Tuning a minibinder against a mycobacterial ATPase domain

A leucine sits on a surface helix of the target, flanked by an aspartate about one turn away on each side. The target is a histidine kinase/HSP90-like ATPase domain-containing protein from Mycobacterium grossiae, and its partner is a helical minibinder of 91 residues. Every structure and binding effect here comes from assessing modelled interfaces, with nothing measured.

Target sequence: MTVEYVNSSEGAGHLRQRGRADPVTVARFRSTLGEWLDATLSLSAERRADILLATDEALSNCADHAYRNRSEAGPMYLEVSLDRQESTVTVVVSDEGTWLEQAPPTSEGLRGRGTRLIRALADDVVIDATADGTTVRMQFLGCEVQETRRGRRRREA

Starting binder: NSENKNIKELVRRLLKKFSKVIERIKEAIKNGDVEEVEEEMLDPEEIMKMLEEEVGEQAENEEEREIYKDVAKFIVREIEEVIEKFKEKRR

The predicted pose of the binder on its target:
């Protein structure tokens, strides 16, 4: 199944991706995110890894669990936005699947699918799981904007 | 939250242990040295084994072992992706 990409506009500090919730697409989203981070932000290696690892875990949860009771994987979405004033990157990973087989008794399924790692790496995490899908919103502070339009090495807050 | 700090510090320690390997591969790719990259290519299964041995000695419970395994898989994927991008450029 071919999936359309919606590229973000330059300078807006956004990235949007849509695809099938499978391992090939997870790898593609991760690679594109890494390129976006390198082009948009001036991150330490550690902060870059925090964002990529947390996002990879969230996307893998979509690929591995959201559609387990279905014959075909459904969609997953990645949206990244930058708040330049607060130097904050927000990453939202969502799907249209269900967590019913793993969620109703205890919600331990969410914790057992790497949400603890996500919560350790992101500065804030909100997980909203319903019958219509799951959304994982992660925020990362201290993400300085790469020096731009000036063409010189100046740090932006 | 002290639990989150411990996990974050653990992740950084694991990433540091293998950063030299990753940097050596990236340097060879940057220099276009095809023979050096192929000689420095690591067997992904050996890397996973080394990470699993380290995890087993550092993990204090089953949840930590699962986290270590996820970090180890991430490291292996990063190395494989660097190598695959190198192979694509050889064309």

The binder begins with two helices against the target. From helix 1, N4 and I7 rest on target A120, while K8 and R12 form salt bridges with target D50. From helix 4, F74 covers that leucine, target L53, while E63, R77 and E81 pair with target R116, D56 and R30, respectively. Each round makes swaps in the current lead, which at first is this design.

In round 1, the complex between the target and the G56A+F74L variant is predicted to be about as tight as with the current lead. Binder position 56 lies in a loop and makes no lasting contact either way. On helix 4, phenylalanine reaches target R30, L52 and L53, whereas the smaller leucine keeps only L53, so the ring's extra reach seems dispensable. Neither swap is kept.

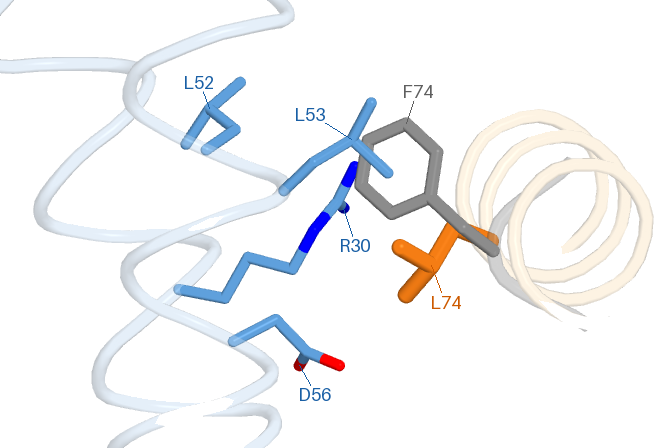
F74L near target R30, L52, L53 and D56, with the old side chain gray, the new one orange and target residues blue. Dashes in these pictures mark polar contacts in a single prediction; a bond that most other predictions lack is treated as absent in the text.

Introduced in round 2, E78R+E81Q is a large predicted setback for binding. On helix 4, E78 had grazed target R30 and E81 had paired with it. The variant cannot be placed reliably, so its contacts are unknown. Removing two acids and adding a positive charge near an arginine plausibly causes repulsion. The current lead stays.

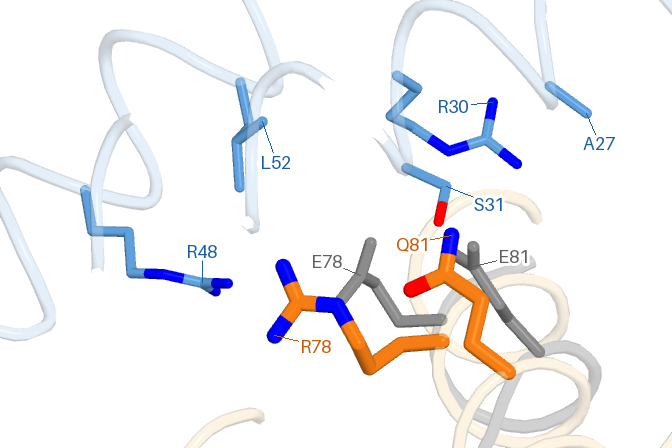
E78R+E81Q laid onto the earlier pose, near target A27, R30, S31, R48 and L52.

With R12L+V71D in round 3, the binder is expected to bind far less tightly. Again the modelling settles on no dependable arrangement. Leucine cannot reproduce the salt bridge from binder R12 to target D50, and aspartate puts a charge where V71, on helix 4, had brushed the oily target residues L53 and L117. Either could be costly, and both are dropped.

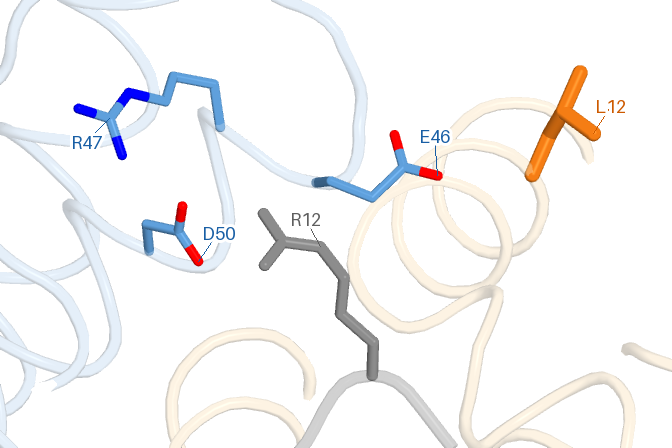
R12L laid onto the earlier pose, near target E46, R47 and D50.

For the R77G+E81D variant of round 4, the predicted affinity improves. Binder R77 had paired with target D56 but also sat near the positive target R30, which glycine only skims. The shorter acid at binder position 81 trades its bridge to R30 for a hydrogen bond with target S31. Elsewhere, binder E3 pairs with target R116 as binder I7 leaves it. Relief of repulsion may outweigh the lost bridges, though the swaps cannot be separated. This becomes the current lead.

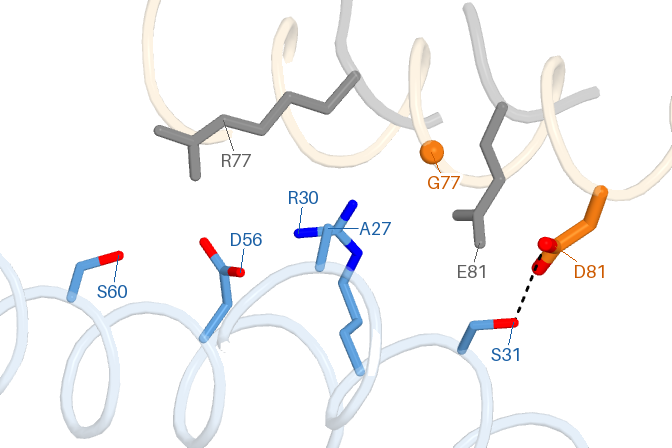
R77G+E81D with target A27, R30, S31, D56 and S60.

In round 5, R12I+V71I is likely a large setback for computed binding. Binder R12 had leaned on target E46 and bridged to D50, albeit near the like-charged R47; isoleucine holds no steady contact. At binder position 71, valine and isoleucine both just reach target L53. The lost arginine is therefore the likelier cause, in keeping with round 3. The pair is discarded.

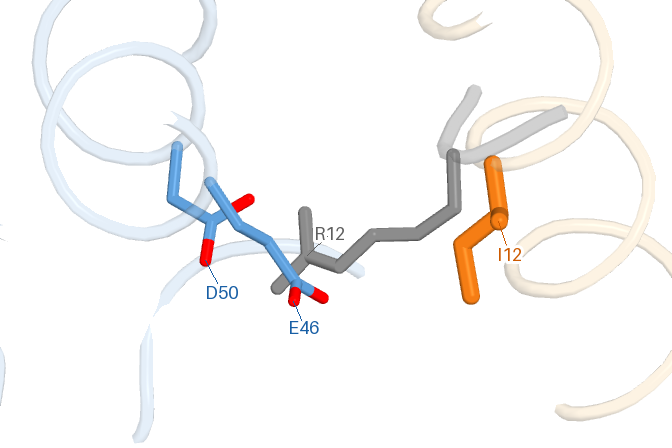
R12I beside target E46 and D50.

In round 6, the target's modelled complex with the K73L+G77Y variant is about as tight as before. Leucine gives up the faint contact of binder K73 with target S60, tyrosine lies against target R30, and binder K8 settles onto target L121. Helix 4 evidently has room for a ring at position 77, but the pair brings no net gain and is not kept.

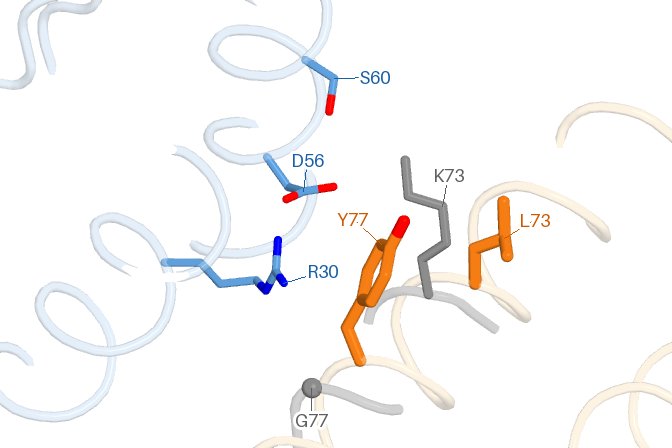
K73L+G77Y with target R30, D56 and S60.

Introduced in round 7, L15R+D81N is a predicted setback for binding. On helix 1, L15 had lightly touched target A49 and L53. Arginine presses against A49, while binder R12 loses its hold on target E46 and D50. Binder N81 retains only a trace of contact with target S31 in place of the hydrogen bond. The new arginine may unsettle its neighbour, though either swap could contribute. The current lead stands.

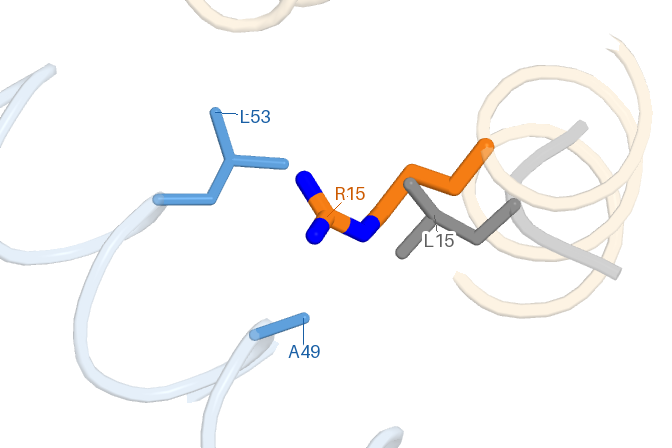
L15R beside target A49 and L53.

With E66D+K73R in round 8, the binder is expected to bind about as tightly as the current lead. Both helix 4 swaps preserve charge. Binder E66 had rested against target R113 and K73 had grazed target S60, and neither replacement keeps a steady contact. Binder K8 again meets target L121. The lost contacts seem minor, or are offset, and nothing is carried forward.

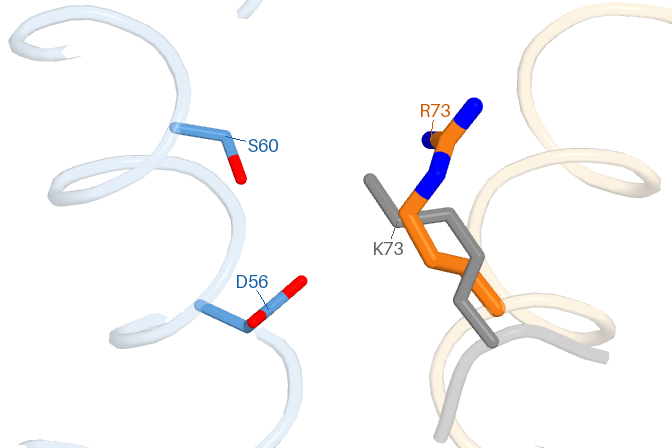
K73R near target D56 and S60.

For the E63I+D70S variant of round 9, the computed affinity improves. On helix 4, D70 had lain against target L117 and E57, placing acid beside acid. Serine removes that charge and hydrogen bonds to E57. Isoleucine at binder position 63 nestles against target R116 where glutamate had formed a salt bridge. Binder R12 also gains a bridge to target E46, and binder I67 meets target L117. Less repulsion is again a reasonable reading, but the credit belongs to the pair, which joins the current lead.

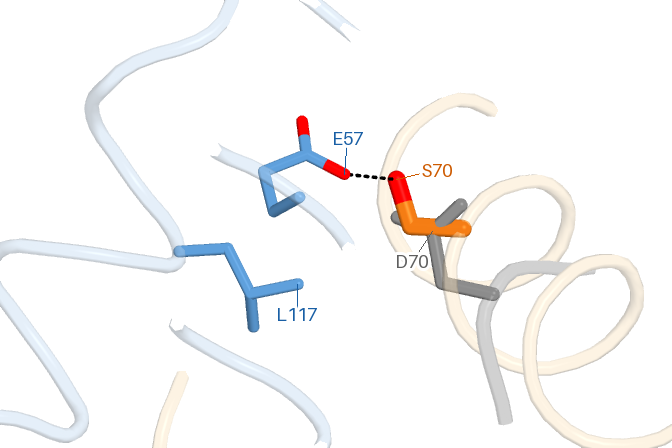
D70S with target E57 and L117.

In round 10, K8V+D81T is likely a wash for predicted binding. Valine on helix 1 removes a positive charge near target R47 and sits against target A120. Threonine on helix 4 gives up the hydrogen bond to target S31, merely skirting A27, R30 and S31. A gain and a loss may cancel, or both may be small. The current lead is unchanged.

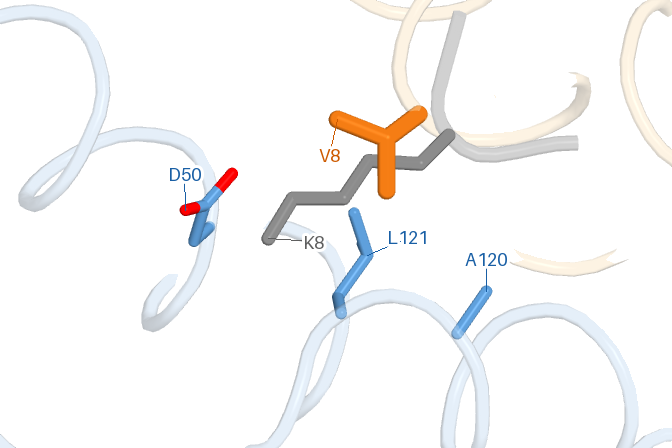
K8V near target D50, A120 and L121.

In round 11, the target's complex with the I67L+K85L variant is predicted to be less tight than with the current lead. Either side chain at binder position 67 rests on target L117. Further along helix 4, leucine cannot keep the salt bridge from K85 to target E35. Binder R12 also loses its bridge to target E46, while binder D81 gains one to target R30. The lost charge pairs may explain the decline, and the swaps are set aside.

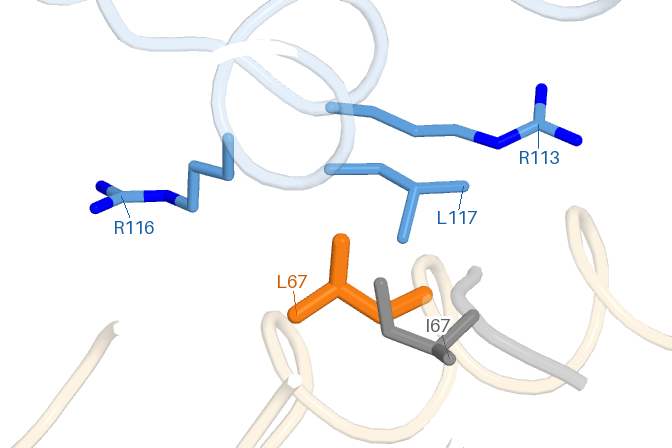
I67L among target R113, R116 and L117.

Introduced in round 12, F74L+D81T is a predicted improvement for binding. Binder L74 keeps target L52 and L53 but releases R30 and D56, and binder T81 has no steady partner. Binder K8, L15 and V71 now fit against target L121, A49 and L53, respectively, while polar links to target R30, S31 and E57 disappear. The smaller residue at 74 may let the nonpolar surfaces close up. Each swap appeared earlier in a neutral pair, so context seems to matter. Both enter the current lead.

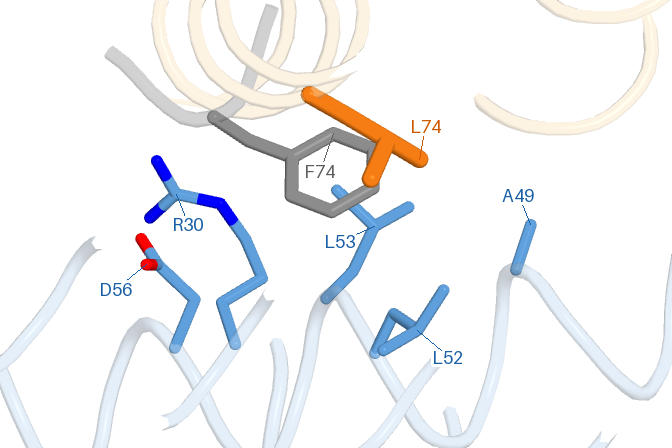
F74L with target R30, A49, L52, L53 and D56.

With N4E+L15R in round 13, the binder is expected to bind far less tightly. Binder position 4 stays against target A120. Binder L15 had lain on target E46 and A49, whereas arginine lies on A45 and A49, and binder S70 regains its hydrogen bond to target E57. These contacts hardly explain so large a drop, although a charge may be unwelcome over a small nonpolar patch. Neither swap is kept.

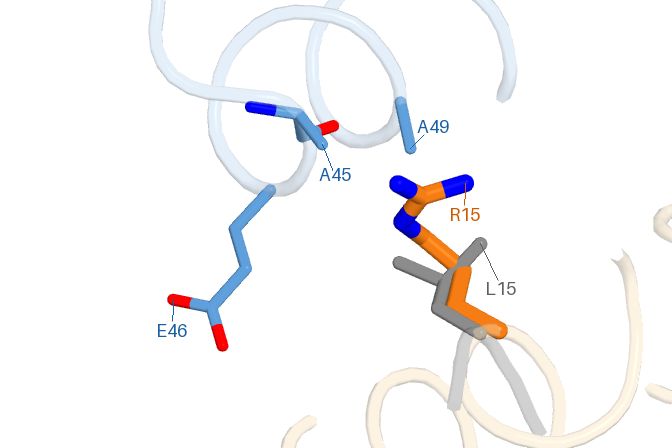
L15R beside target A45, E46 and A49.

For the L15R+L74F variant of round 14, the predicted affinity declines. Binder R15 keeps target A49 and bridges to D50, as binder K8 now does, but binder R12 loses its own bridge there. The restored phenylalanine again reaches target R30 and D56. Polar links form to target E57 and D64, while binder K8 and V71 come off target L121 and L53. The added polar contacts apparently fail to repay those losses, and the current lead remains.

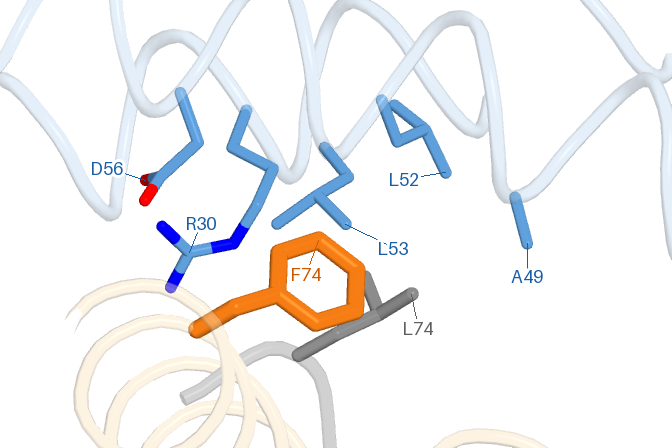
L74F with target R30, A49, L52, L53 and D56.

In round 15, E78Q+R90N is likely a setback for modelled binding. Binder E78 by now forms a salt bridge with target R48, which the similarly sized but neutral glutamine scarcely reaches. Binder position 90, at the end of helix 4, has no lasting contact before or after. That points to the lost negative charge as the probable cause. The pair is dropped.

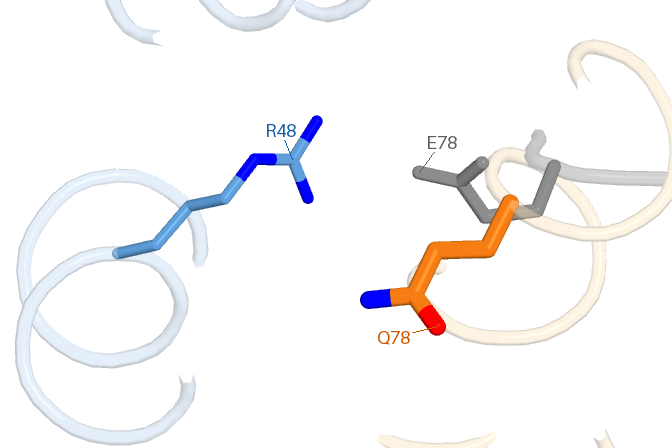
E78Q beside target R48.

In round 16, the computed complex between the target and the L15R+E78Q variant is far less tight than with the current lead. Binder R15 again takes over target D50 from binder R12, and binder Q78 loses target R48 altogether. Binder K8 leaves target L121, and binder K73 switches from target D56 to D64. Disturbing both helices at once may account for the size of the loss. Neither swap goes forward.

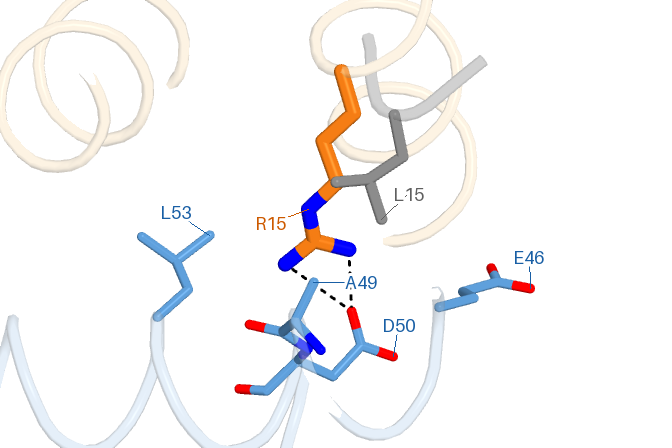
L15R with target E46, A49, D50 and L53.

Introduced in round 17, L15R+T81D is a large predicted setback for binding. Binder R15 keeps target E46 but loses A49, and the bridge from binder R12 to target D50 breaks. Binder D81 and S70 recover hydrogen bonds to target S31 and E57, and binder K8 moves away from target R47 onto A120. These gains seem too small to cover the damage around position 15, and the variant is set aside.

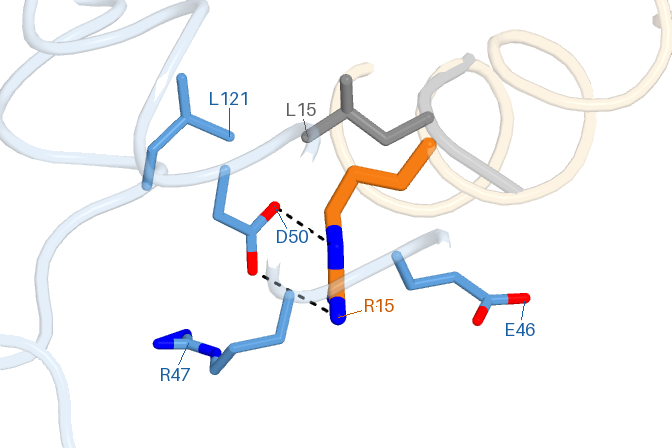
L15R near target E46, R47, D50 and L121, with the old binder laid onto the new pose.

The best design overall comes from round 12 and carries E63I+D70S+F74L+R77G+E81T relative to the start. It is predicted to bind far better than the starting binder, and its interface is modelled with confidence.

Final binder: NSENKNIKELVRRLLKKFSKVIERIKEAIKNGDVEEVEEEMLDPEEIMKMLEEEVGEQAENEIEREIYKSVAKLIVGEIETVIEKFKEKRR

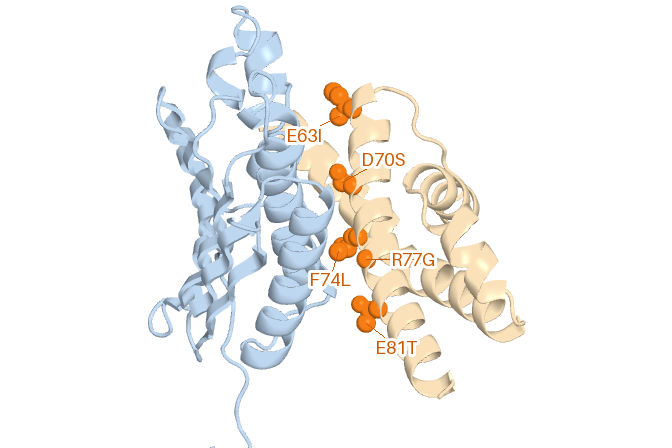
The final complex, with the target pale blue, the binder pale orange and side chains that differ from the start as orange spheres.

Against this target, the predictions favor a nonpolar core shared between two binder helices. Helix 4 lays L74 and V71 over the target's L52 and L53 patch, I67 on target L117 and I63 along target R116. Helix 1 sets N4 and I7 on target A120, K8 and V11 on target L121, and L15 on target E46 and A49. Medium-sized aliphatic side chains suit most of this surface.

Around that core, the predictions favor an arginine at binder position 12 for target D50 and an acid at 78 for target R48. Binder E3 and K73 add bridges to target R116 and D56, though neither is shown to be essential. Uncharged residues appear to suit binder positions 70 and 77, near target E57 and R30, and position 81 needs no salt bridge. The changes to avoid are a hydrophobic replacement for binder R12, loss of the acid at 78, arginine at 15 and probably a charge at 71. Every variant carrying one of these is predicted to bind less tightly, although each comes paired with a second swap.